Tuning an antibody against a cyanovirin-N domain protein

The target is a cyanovirin-N domain-containing protein from Claviceps: MHALSLLAILLPLAAADTHNWCSCQSWTSGQNAKWGVNQMLSYFVCSQDFKGVAKFDVNTNRCNGLNGYKIDGDTWNGHCKAAALGYFPITMDGYMDISGTPLKVDEAVGLCR

The starting binder is an antibody Fv: VH: QVQLQESGPGLVKPSETLSLTCTVSGFSIKYVLWHWVRQAPGKGLEWLGIIDHKGQAIYNTPFTSRLTISVDTSKNQFSLKLSSVTAADTAVYYCARIGFGYFDHWGQGTLVTVSS VL: EIVLTQSPDFQSVTPKEKVTITCRASQEIGRDLHWYQQKPDQSPKLLIKHAKQLESGIPSRFSGSGSGTDFTLTINSLEAEDAATYYCQQHEGQTVTFGQGTKLEIK

Predicted starting complex, target first:
């Protein structure tokens, strides 16, 4: 059993509002499993689903809305969960690397502020 | 299978408003961003703008005063209105979906002619 | 605004020959450069994404190269069905721009 229930209660509140930036948090089962911000998952969602209206900052692991664009937290959360089933790493040039097997995690949630 | 279909009048008089609708099937409009692109006869492709399901739109600079893109999530549709049209607005109009910076799905296109 | 300039505007080509089309960006765009083929009365068709990645279902005679500001689309052994207009496209910033197009005709 992972500590999902306490973290999940806190995270849905952030998804209720429009926000300047978002990240994906993820969890994968194992002996030392814990929730944490997932850079590649966040980067993938930002680049796939928000290209042109938001931009990912690799130094902060945040998808930032451009020029006043506000990210819908529920939409972002849905994309994190969908991409958890299979996503690709983003190269240093900012593009999807499809050369390998898709990455996946057991669970994901959106975190927006 | 995602399909996009443009619809609307094929003939519009100068100074009037051009109005088109893109109907999306096989995919919910709520999850991605939607674009309009046009192509004048014998000319190249020209990007018009983008919209999300919340109605937030970004327009190509030459069109900011005349172009409105809107969305109707209950009908799974997004729409374009271009006011004060001239013969220069005669074009094939495409709706499209974008992925990682490239258009991965296009409508079939609809020709709109601006003529008296 | 990022301007994409293609070369040449038009080329009459012989089947089985190698064809090269270039696209130059007015600013650095990394690999955010994509190539489309458009035949008369058809929607554009994606060929190459992110400068070099061949789209699924596209023949291997098509390839892309470049990064930064200078990009190339290559057709290694031209076939008659490749007669079309080719466009490059970028989306590095908030807006999308297309190159002016390169029309290929078969001799």
């Amino acid at each position: 059993m992972h500590a999902l229930s306490l973290l999940a209660i806190l995270l849905p509140l952030a998804a209720a509002d429009t926000h300047n930036w978002c990240s994906c948090q993820s969890w994968t089962s194992g002996q030392n499993a814990k929730w944490g911000v997932n850079q590649m998952l966040s980067y993938f969602v930002c680049s796939q689903d928000f290209k042109g209206v938001a931009k990912f900052d690799v130094n902060t692991n945040r998808c930032n809305g451009l020029n006043g664009y506000k990210i819908d937290g529920d939409t972002w959360n849905g994309h994190c969960k969908a991409a958890a089933l299979g996503y690709f790493p983003i190269t240093m040039d900012g593009y999807m690397d499809i050369s390998g097997t898709p990455l996946k995690v057991d669970e994901a949630v959106g975190l927006c502020r | 299978q995602v399909q996009l279909q443009e619809s609307g009048p094929g003939l519009v008089k100068p100074s009037e408003t051009l109005s088109l609708t893109c109907t999306v099937s096989g995919f919910s409009i709520k999850y991605v961003l939607w674009h309009w692109v046009r192509q004048a006869p014998g000319k190249g492709l020209e990007w018009l703008g983008i919209i999300d399901h919340k109605g937030q739109a970004i327009y190509n600079t030459p069109f900011t005063s005349r172009l409105t893109i809107s969305v109707d999530t209950s009908k799974n549709q997004f729409s374009l209105k271009l006011s004060s049209v001239t013969a220069a607005d005669t074009a094939v109009y495409y709706c499209a979906r974008i992925g990682f910076g490239y258009f991965d799905h296009w409508g079939q296109g609809t020709l709109v002619t601006v003529s008296s | 605004e990022i301007v994409l300039t293609q070369s040449p505007d038009f080329q009459s080509v012989t089947p089985k020959e190698k064809v090269t089309i270039t696209c130059r960006a007015s600013q650095e765009i990394g690999r955010d450069l994509h190539w489309y083929q458009q035949k008369p009365d058809q929607s554009p068709k994606l060929l190459i994404k992110h400068a070099k990645q061949l789209e699924s279902g596209i023949p291997s005679r098509f390839s892309g190269s470049g990064s930064g500001t200078d990009f190339t689309l290559t057709i290694n052994s031209l076939e008659a069905e490749d007669a079309a207009t080719y466009y490059c496209q970028q989306h590095e910033g908030q807006t999308v721009t297309f190159g002016q197009g390169t029309k290929l005709e078969i001799k």

The site combines helical target residues, including Phe44, Gln48 and His79, with loops around Lys51, Tyr69 and Tyr95. Numbering runs sequentially along each chain, not by an antibody scheme. Every structure and outcome here is computed, and none is measured. Each mutant is built on and compared with the template, the best design so far.

What do heavy-chain Val32Tyr and light-chain Gln94Thr do together? Val32 has no lasting target contact, while Gln94, in CDR-L3, lies against target Asn67 and hydrogen-bonds to it.

Result: The pair is expected to reduce affinity. The binder cannot be placed reliably, so contacts cannot tell us which edit is responsible.

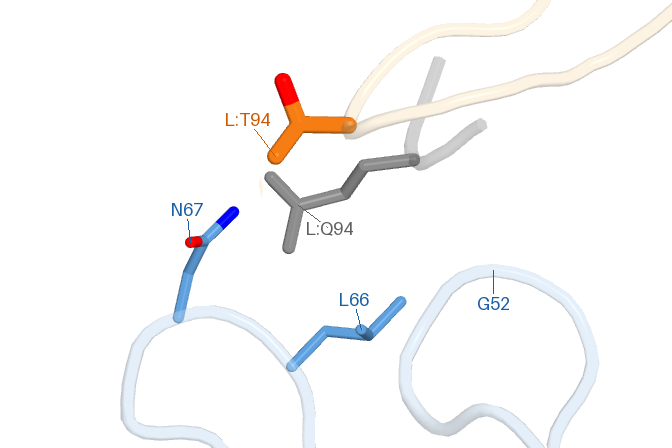
Light-chain Gln94Thr overlaid on the template's pose near target Leu66 and Asn67, with the old side chain gray, the new one orange and target residues blue. These views use one predicted model apiece and draw its polar contacts as dashes; the text goes by what most predictions agree on, which may be fewer bonds.

What about light-chain Gln94Ile with light-chain Ile29Phe? Gln94 again starts against target Asn67, and Ile29, in CDR-L1, has no regular target partner.

Result: Reduced affinity is expected, and the pose is uncertain. Isoleucine lacks glutamine's polar amide and phenylalanine might crowd its own loop, but neither effect is isolated.

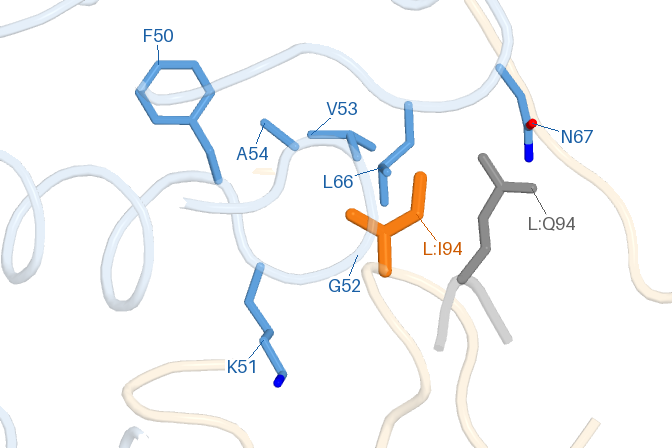
Light-chain Gln94Ile overlaid on the template's pose near target Gly52, Leu66 and Asn67.

How do heavy-chain Phe100Val and light-chain Arg31Lys fare? Phe100, in CDR-H3, nestles among target Phe44, Ser47, Gln48, Ile90 and Met96. Arg31, in CDR-L1, contacts target Tyr95 and forms a salt bridge with Asp93.

Result: These edits are expected to reduce affinity. No dependable complex emerges. Lysine keeps the charge, so the likelier cause is that valine cannot fill the ring's space.

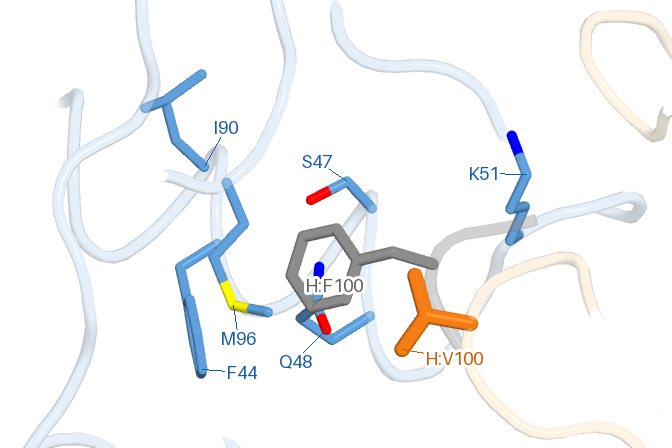
Heavy-chain Phe100Val among target Phe44, Ser47, Gln48, Ile90 and Met96.

What follows from heavy-chain Leu33His and Ile50Val? Leu33, in CDR-H1, rests on target Phe50 and Val53, while Ile50 only grazes target Lys51 and Val53.

Result: A large reduction in affinity is expected, with no trustworthy pose. Polar histidine may suit this hydrophobic patch poorly, though the smaller valine could also contribute.

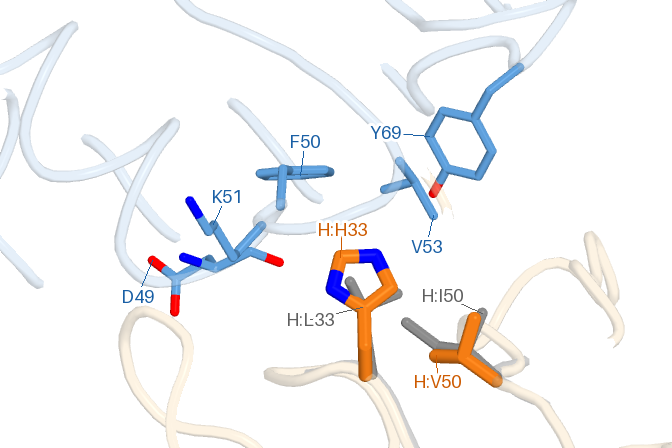
Heavy-chain Leu33His and Ile50Val overlaid on the template's pose near target Phe50, Lys51 and Val53.

What happens with heavy-chain Ile98Thr and light-chain Gly93Asp? Ile98, in CDR-H3, just brushes target Gln48, as Gly93, in CDR-L3, does target Gly52.

Result: The pair is expected to enhance affinity, and this mutant becomes the template. Thr98 holds no contact and Asp93 still only skims Gly52, so their own contacts do not explain the gain. Elsewhere, heavy-chain Phe100 gains a backbone hydrogen bond with target Gln48, and light-chain Glu92 a salt bridge with target Lys51. Light-chain His91 lets go of that lysine, and heavy-chain Ile58 of target Val53.

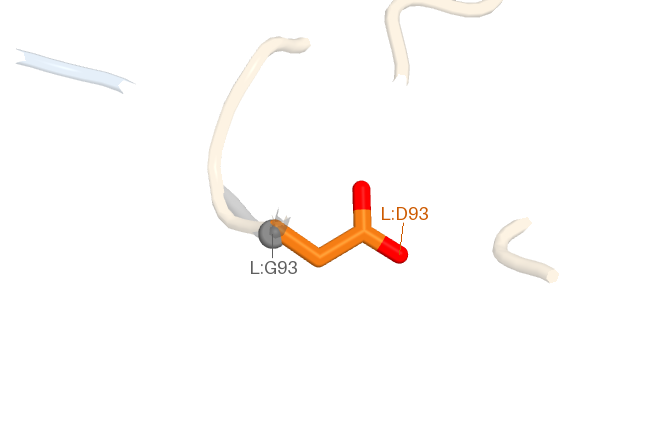
Light-chain Gly93Asp, with the previous binder overlaid on the new pose.

Where do heavy-chain Gly55Leu and light-chain Arg31Tyr lead? Gly55, in CDR-H2, has no persistent target contact, and Arg31 pairs with target Asp93 while lying against Tyr95.

Result: They are expected to reduce affinity sharply, and the binding geometry is unresolved. Leucine may distort a turn that needs glycine's flexibility, though tyrosine also removes a charge.

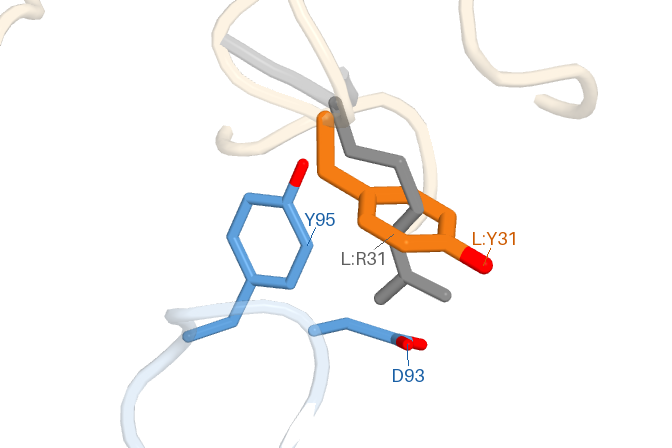
Light-chain Arg31Tyr overlaid on the template's pose beside target Asp93 and Tyr95.

What of heavy-chain Asp52Val and Tyr59Met, both in CDR-H2? Asp52 touches and hydrogen-bonds to target Tyr69, whereas Tyr59 does not regularly meet the target.

Result: The expectation is reduced affinity. Val52 leans on target Val53 instead, and Met59 stays uninvolved. Heavy-chain CDR-H1 contacts shift, and heavy-chain His53 loses its hydrogen bond to target Thr75. The missing polar links plausibly account for the cost.

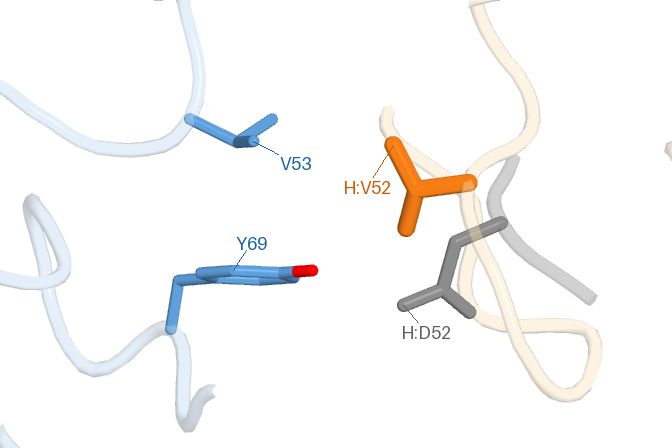
Heavy-chain Asp52Val with target Val53 and Tyr69.

What if light-chain Arg31Tyr comes with heavy-chain His53Asp? Arg31 meets target Asp93 and Tyr95, and His53 sits hydrogen-bonded against target Thr75.

Result: Affinity is expected to stay about the same. The new tyrosine keeps both neighbours without the salt bridge, and Asp53 scarcely reaches Thr75. Heavy-chain Lys54 loses its salt bridge to target Asp72, and heavy-chain Phe100 its backbone bond. New packing, of heavy-chain Tyr31 on target Thr75 and heavy-chain Ile58 on target Val53, may compensate. The template stays. Since Arg31Tyr is tolerated here, Gly55Leu is the likelier cause of the earlier drop.

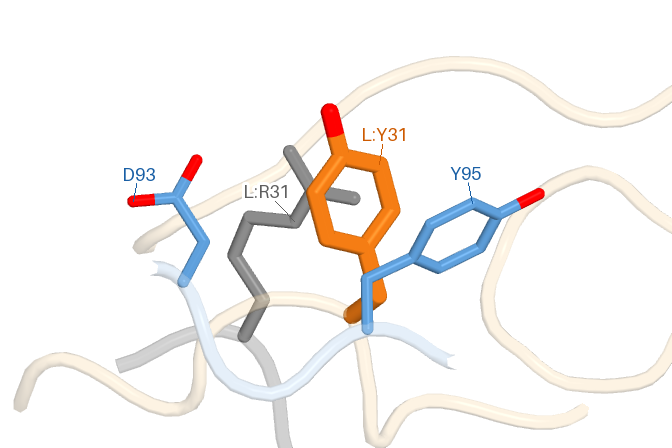
Light-chain Arg31Tyr with target Asp93 and Tyr95.

How does the site take heavy-chain Leu33Lys and Gln56Ala? Leu33 covers target Phe50 and Val53. Gln56, in CDR-H2, lies on target Tyr69 and hydrogen-bonds to the Lys70 backbone.

Result: Greatly reduced affinity is expected, without a credible pose. Lysine would bring charge to a hydrophobic patch and alanine cannot make the side-chain bond, so either could be costly.

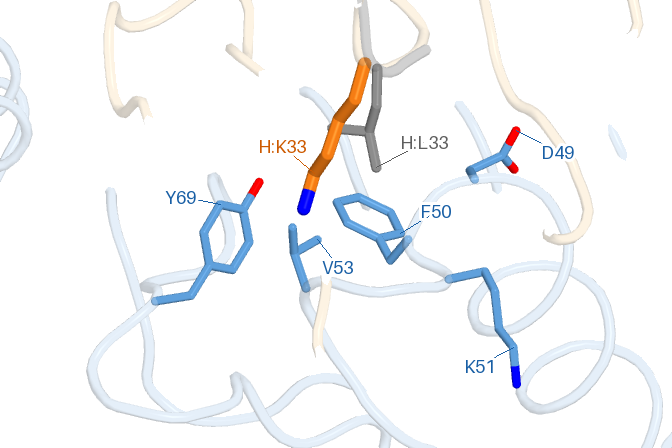
Heavy-chain Leu33Lys overlaid on the template's pose near target Asp49, Phe50 and Val53.

And heavy-chain His53Thr with Gln56Met? His53 hydrogen-bonds to target Thr75, and Gln56 reaches across target Tyr69 to the Lys70 backbone.

Result: This pair is expected to reduce affinity steeply, and the binder's position is unclear. Because His53 has already been replaced without net cost, suspicion falls on losing the Gln56 amide.

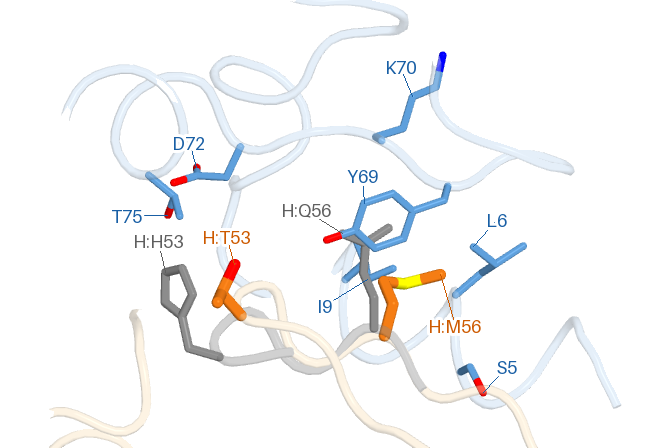
Heavy-chain Gln56Met and His53Thr overlaid on the template's pose near target Tyr69, Lys70 and Thr75.

What does light-chain Gln94Thr do alone? In this template, Gln94 touches target Leu66 and Asn67, hydrogen-bonding to the former's backbone and to the latter.

Result: Expected affinity is essentially unchanged, and the template stays. Thr94 keeps only the Leu66 packing, which suggests that those hydrogen bonds are dispensable here.

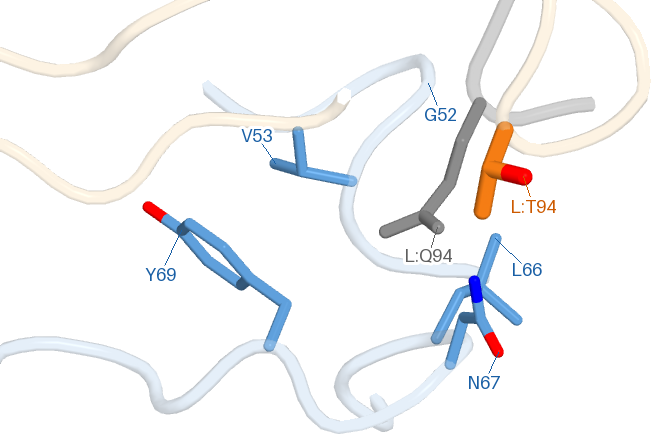
Light-chain Gln94Thr near target Gly52, Leu66 and Asn67.

What comes of heavy-chain Val32Tyr with light-chain His50Phe? Val32, in CDR-H1, still lacks a stable target partner, and His50, in CDR-L2, rests against target Tyr95.

Result: The pair is expected to enhance affinity greatly, giving a new template. Tyr32 lies against target Gln48 and makes a backbone hydrogen bond to Asp49, while the new phenylalanine stays on Tyr95. Heavy-chain Leu33 adds target Asp49 and heavy-chain Ile58 regains Val53, although Phe100's backbone bond with Gln48 goes. Broader aromatic packing is a plausible reason, but the credit cannot be divided. Val32Tyr was also in an unfavorable pair earlier, so context may matter.

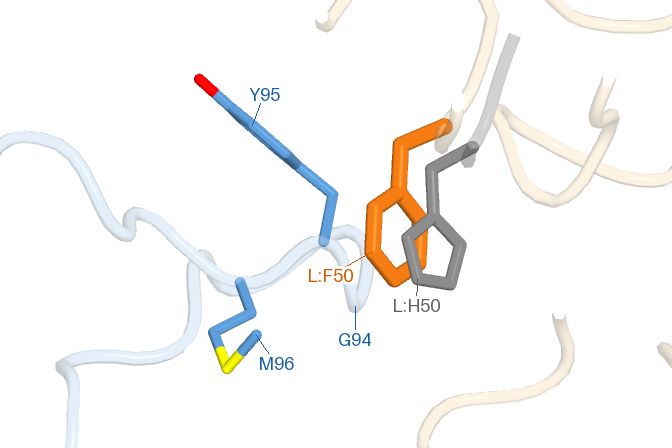
Light-chain His50Phe beside target Gly94, Tyr95 and Met96.

What is the effect of heavy-chain Phe100Leu with light-chain Arg31Thr? Phe100 now contacts target Phe44, Ser47, Gln48 and Met96, sharing a backbone hydrogen bond with Ser47. Arg31 leans on target Tyr95.

Result: Affinity is expected to be much reduced, and no reliable arrangement is found. Leucine is hydrophobic but may be a poor substitute for a flat ring, and threonine may add to the loss.

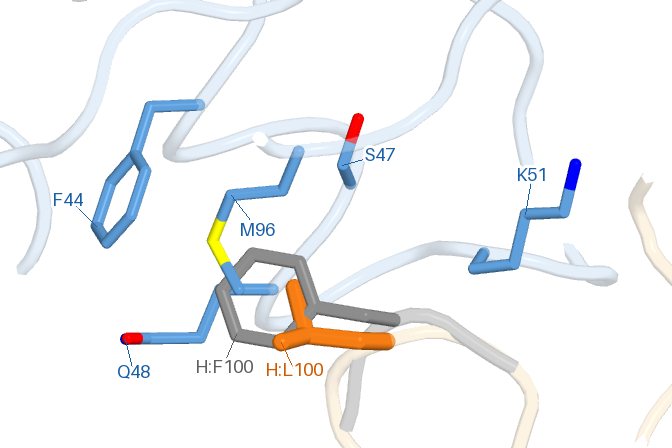
Heavy-chain Phe100Leu overlaid on the template's pose among target Phe44, Ser47, Gln48 and Met96.

How about light-chain Arg31Ile and Glu92Arg? Arg31 touches target Tyr95, and Glu92, in CDR-L3, forms salt bridges with target Lys51 and Lys55.

Result: These edits are expected to reduce affinity severely. Ile31 contacts target Asp93 and Tyr95, but Arg92 puts a positive charge near Lys55. Trading attraction for repulsion is the likely cause.

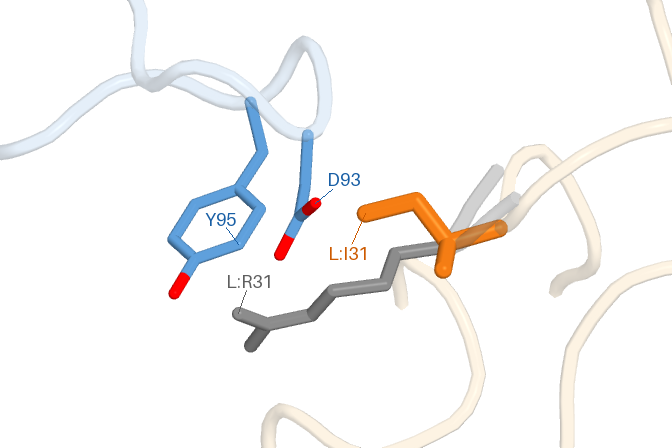
Light-chain Arg31Ile with target Asp93 and Tyr95.

What if heavy-chain Phe100Leu is paired with heavy-chain Tyr102Phe? Phe100 sits between the target's Phe44 helix and Met96, and Tyr102 makes only glancing contact with that methionine.

Result: Again a large reduction in affinity is expected, with the pose in doubt. Phe100Leu is shared by two poor mutants, which implicates it without isolating it.

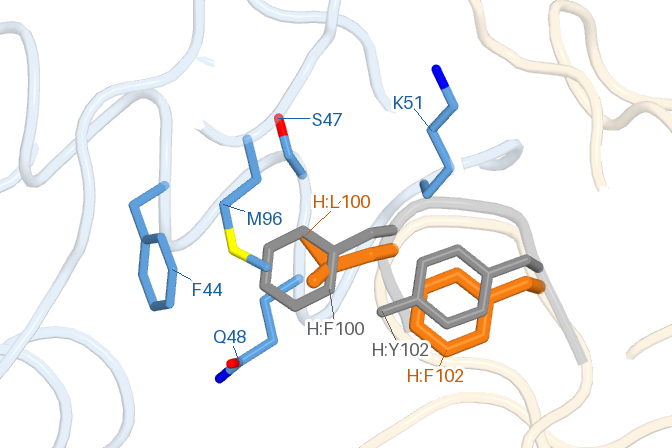
Heavy-chain Phe100Leu and Tyr102Phe near target Phe44, Gln48 and Met96.

What does light-chain Phe50Tyr do by itself? The phenylalanine currently lies against target Tyr95.

Result: This edit is expected to enhance affinity and joins the template. Tyr50 keeps Tyr95, touches target Gly94 and hydrogen-bonds to its backbone, while light-chain Arg31 regains target Asp93. The hydroxyl probably adds a polar anchor without sacrificing ring packing.

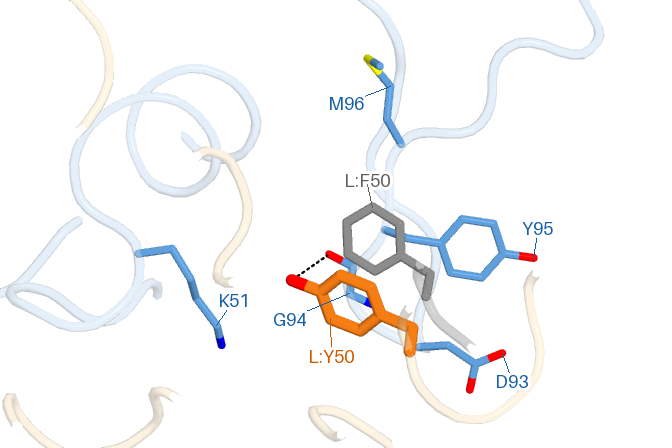
Light-chain Phe50Tyr beside target Asp93, Gly94 and Tyr95.

How do heavy-chain Phe100Leu and light-chain Gln94Asn combine? Phe100 retains its place among target Phe44, Ser47, Gln48 and Met96. Gln94 touches target Leu66 and Asn67 and hydrogen-bonds to the backbones of Gly52 and Leu66.

Result: They are expected to reduce affinity heavily, and the model settles on no clear complex. Asparagine's shorter reach may matter, but the missing ring is again the common thread.

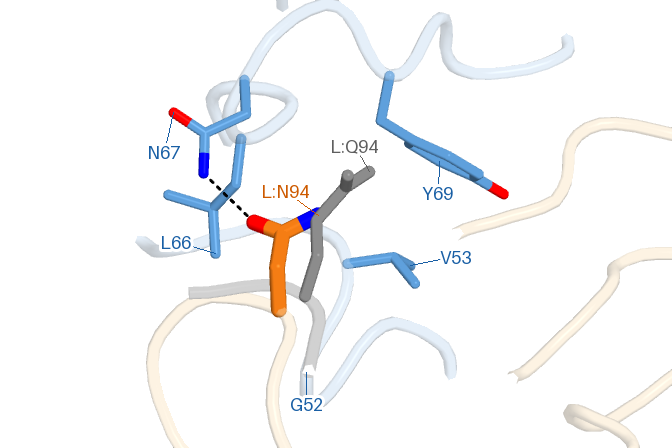
Light-chain Gln94Asn near target Gly52, Leu66 and Asn67.

The best design overall carries heavy-chain Val32Tyr and Ile98Thr with light-chain His50Tyr and Gly93Asp: VH: QVQLQESGPGLVKPSETLSLTCTVSGFSIKYYLWHWVRQAPGKGLEWLGIIDHKGQAIYNTPFTSRLTISVDTSKNQFSLKLSSVTAADTAVYYCARTGFGYFDHWGQGTLVTVSS VL: EIVLTQSPDFQSVTPKEKVTITCRASQEIGRDLHWYQQKPDQSPKLLIKYAKQLESGIPSRFSGSGSGTDFTLTINSLEAEDAATYYCQQHEDQTVTFGQGTKLEIK

Together these edits are expected to enhance affinity greatly over the start. The interface is confidently modelled, and in it light-chain Asp93 hydrogen-bonds to target Asn67.

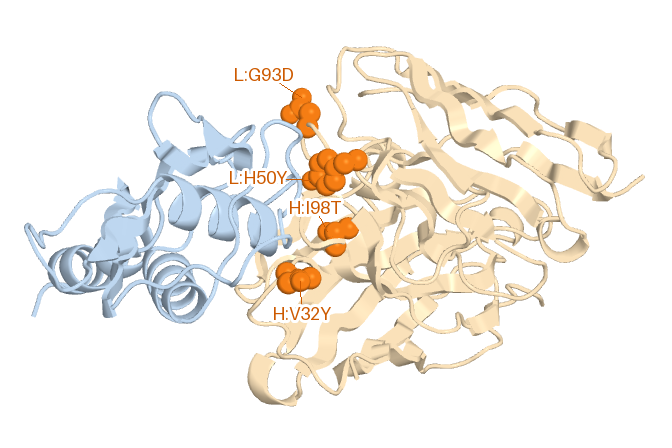
The whole final complex, with the target pale blue, the binder pale orange and side chains that differ from the start as orange spheres.

So what does this target want? The predictions favor aromatic rings at three places: heavy-chain Phe100 between target Phe44 and Met96, heavy-chain Tyr32 on target Gln48, and light-chain Tyr50 on target Gly94 and Tyr95. Only the last is supported by a single-edit comparison. They also favor hydrophobic heavy-chain Leu33 over target Phe50 and Val53, hydrogen-bonding heavy-chain Asp52 and Gln56 at target Tyr69 and Lys70, and acidic light-chain Glu92 facing target Lys55.

Light-chain positions 31 and 94 and heavy-chain position 53 accept some substitutions. Judging from paired edits, the predictions favor keeping glycine at heavy-chain 55 and avoiding a smaller aliphatic residue at heavy-chain 100, a polar or charged one at heavy-chain 33, and a positive charge at light-chain 92.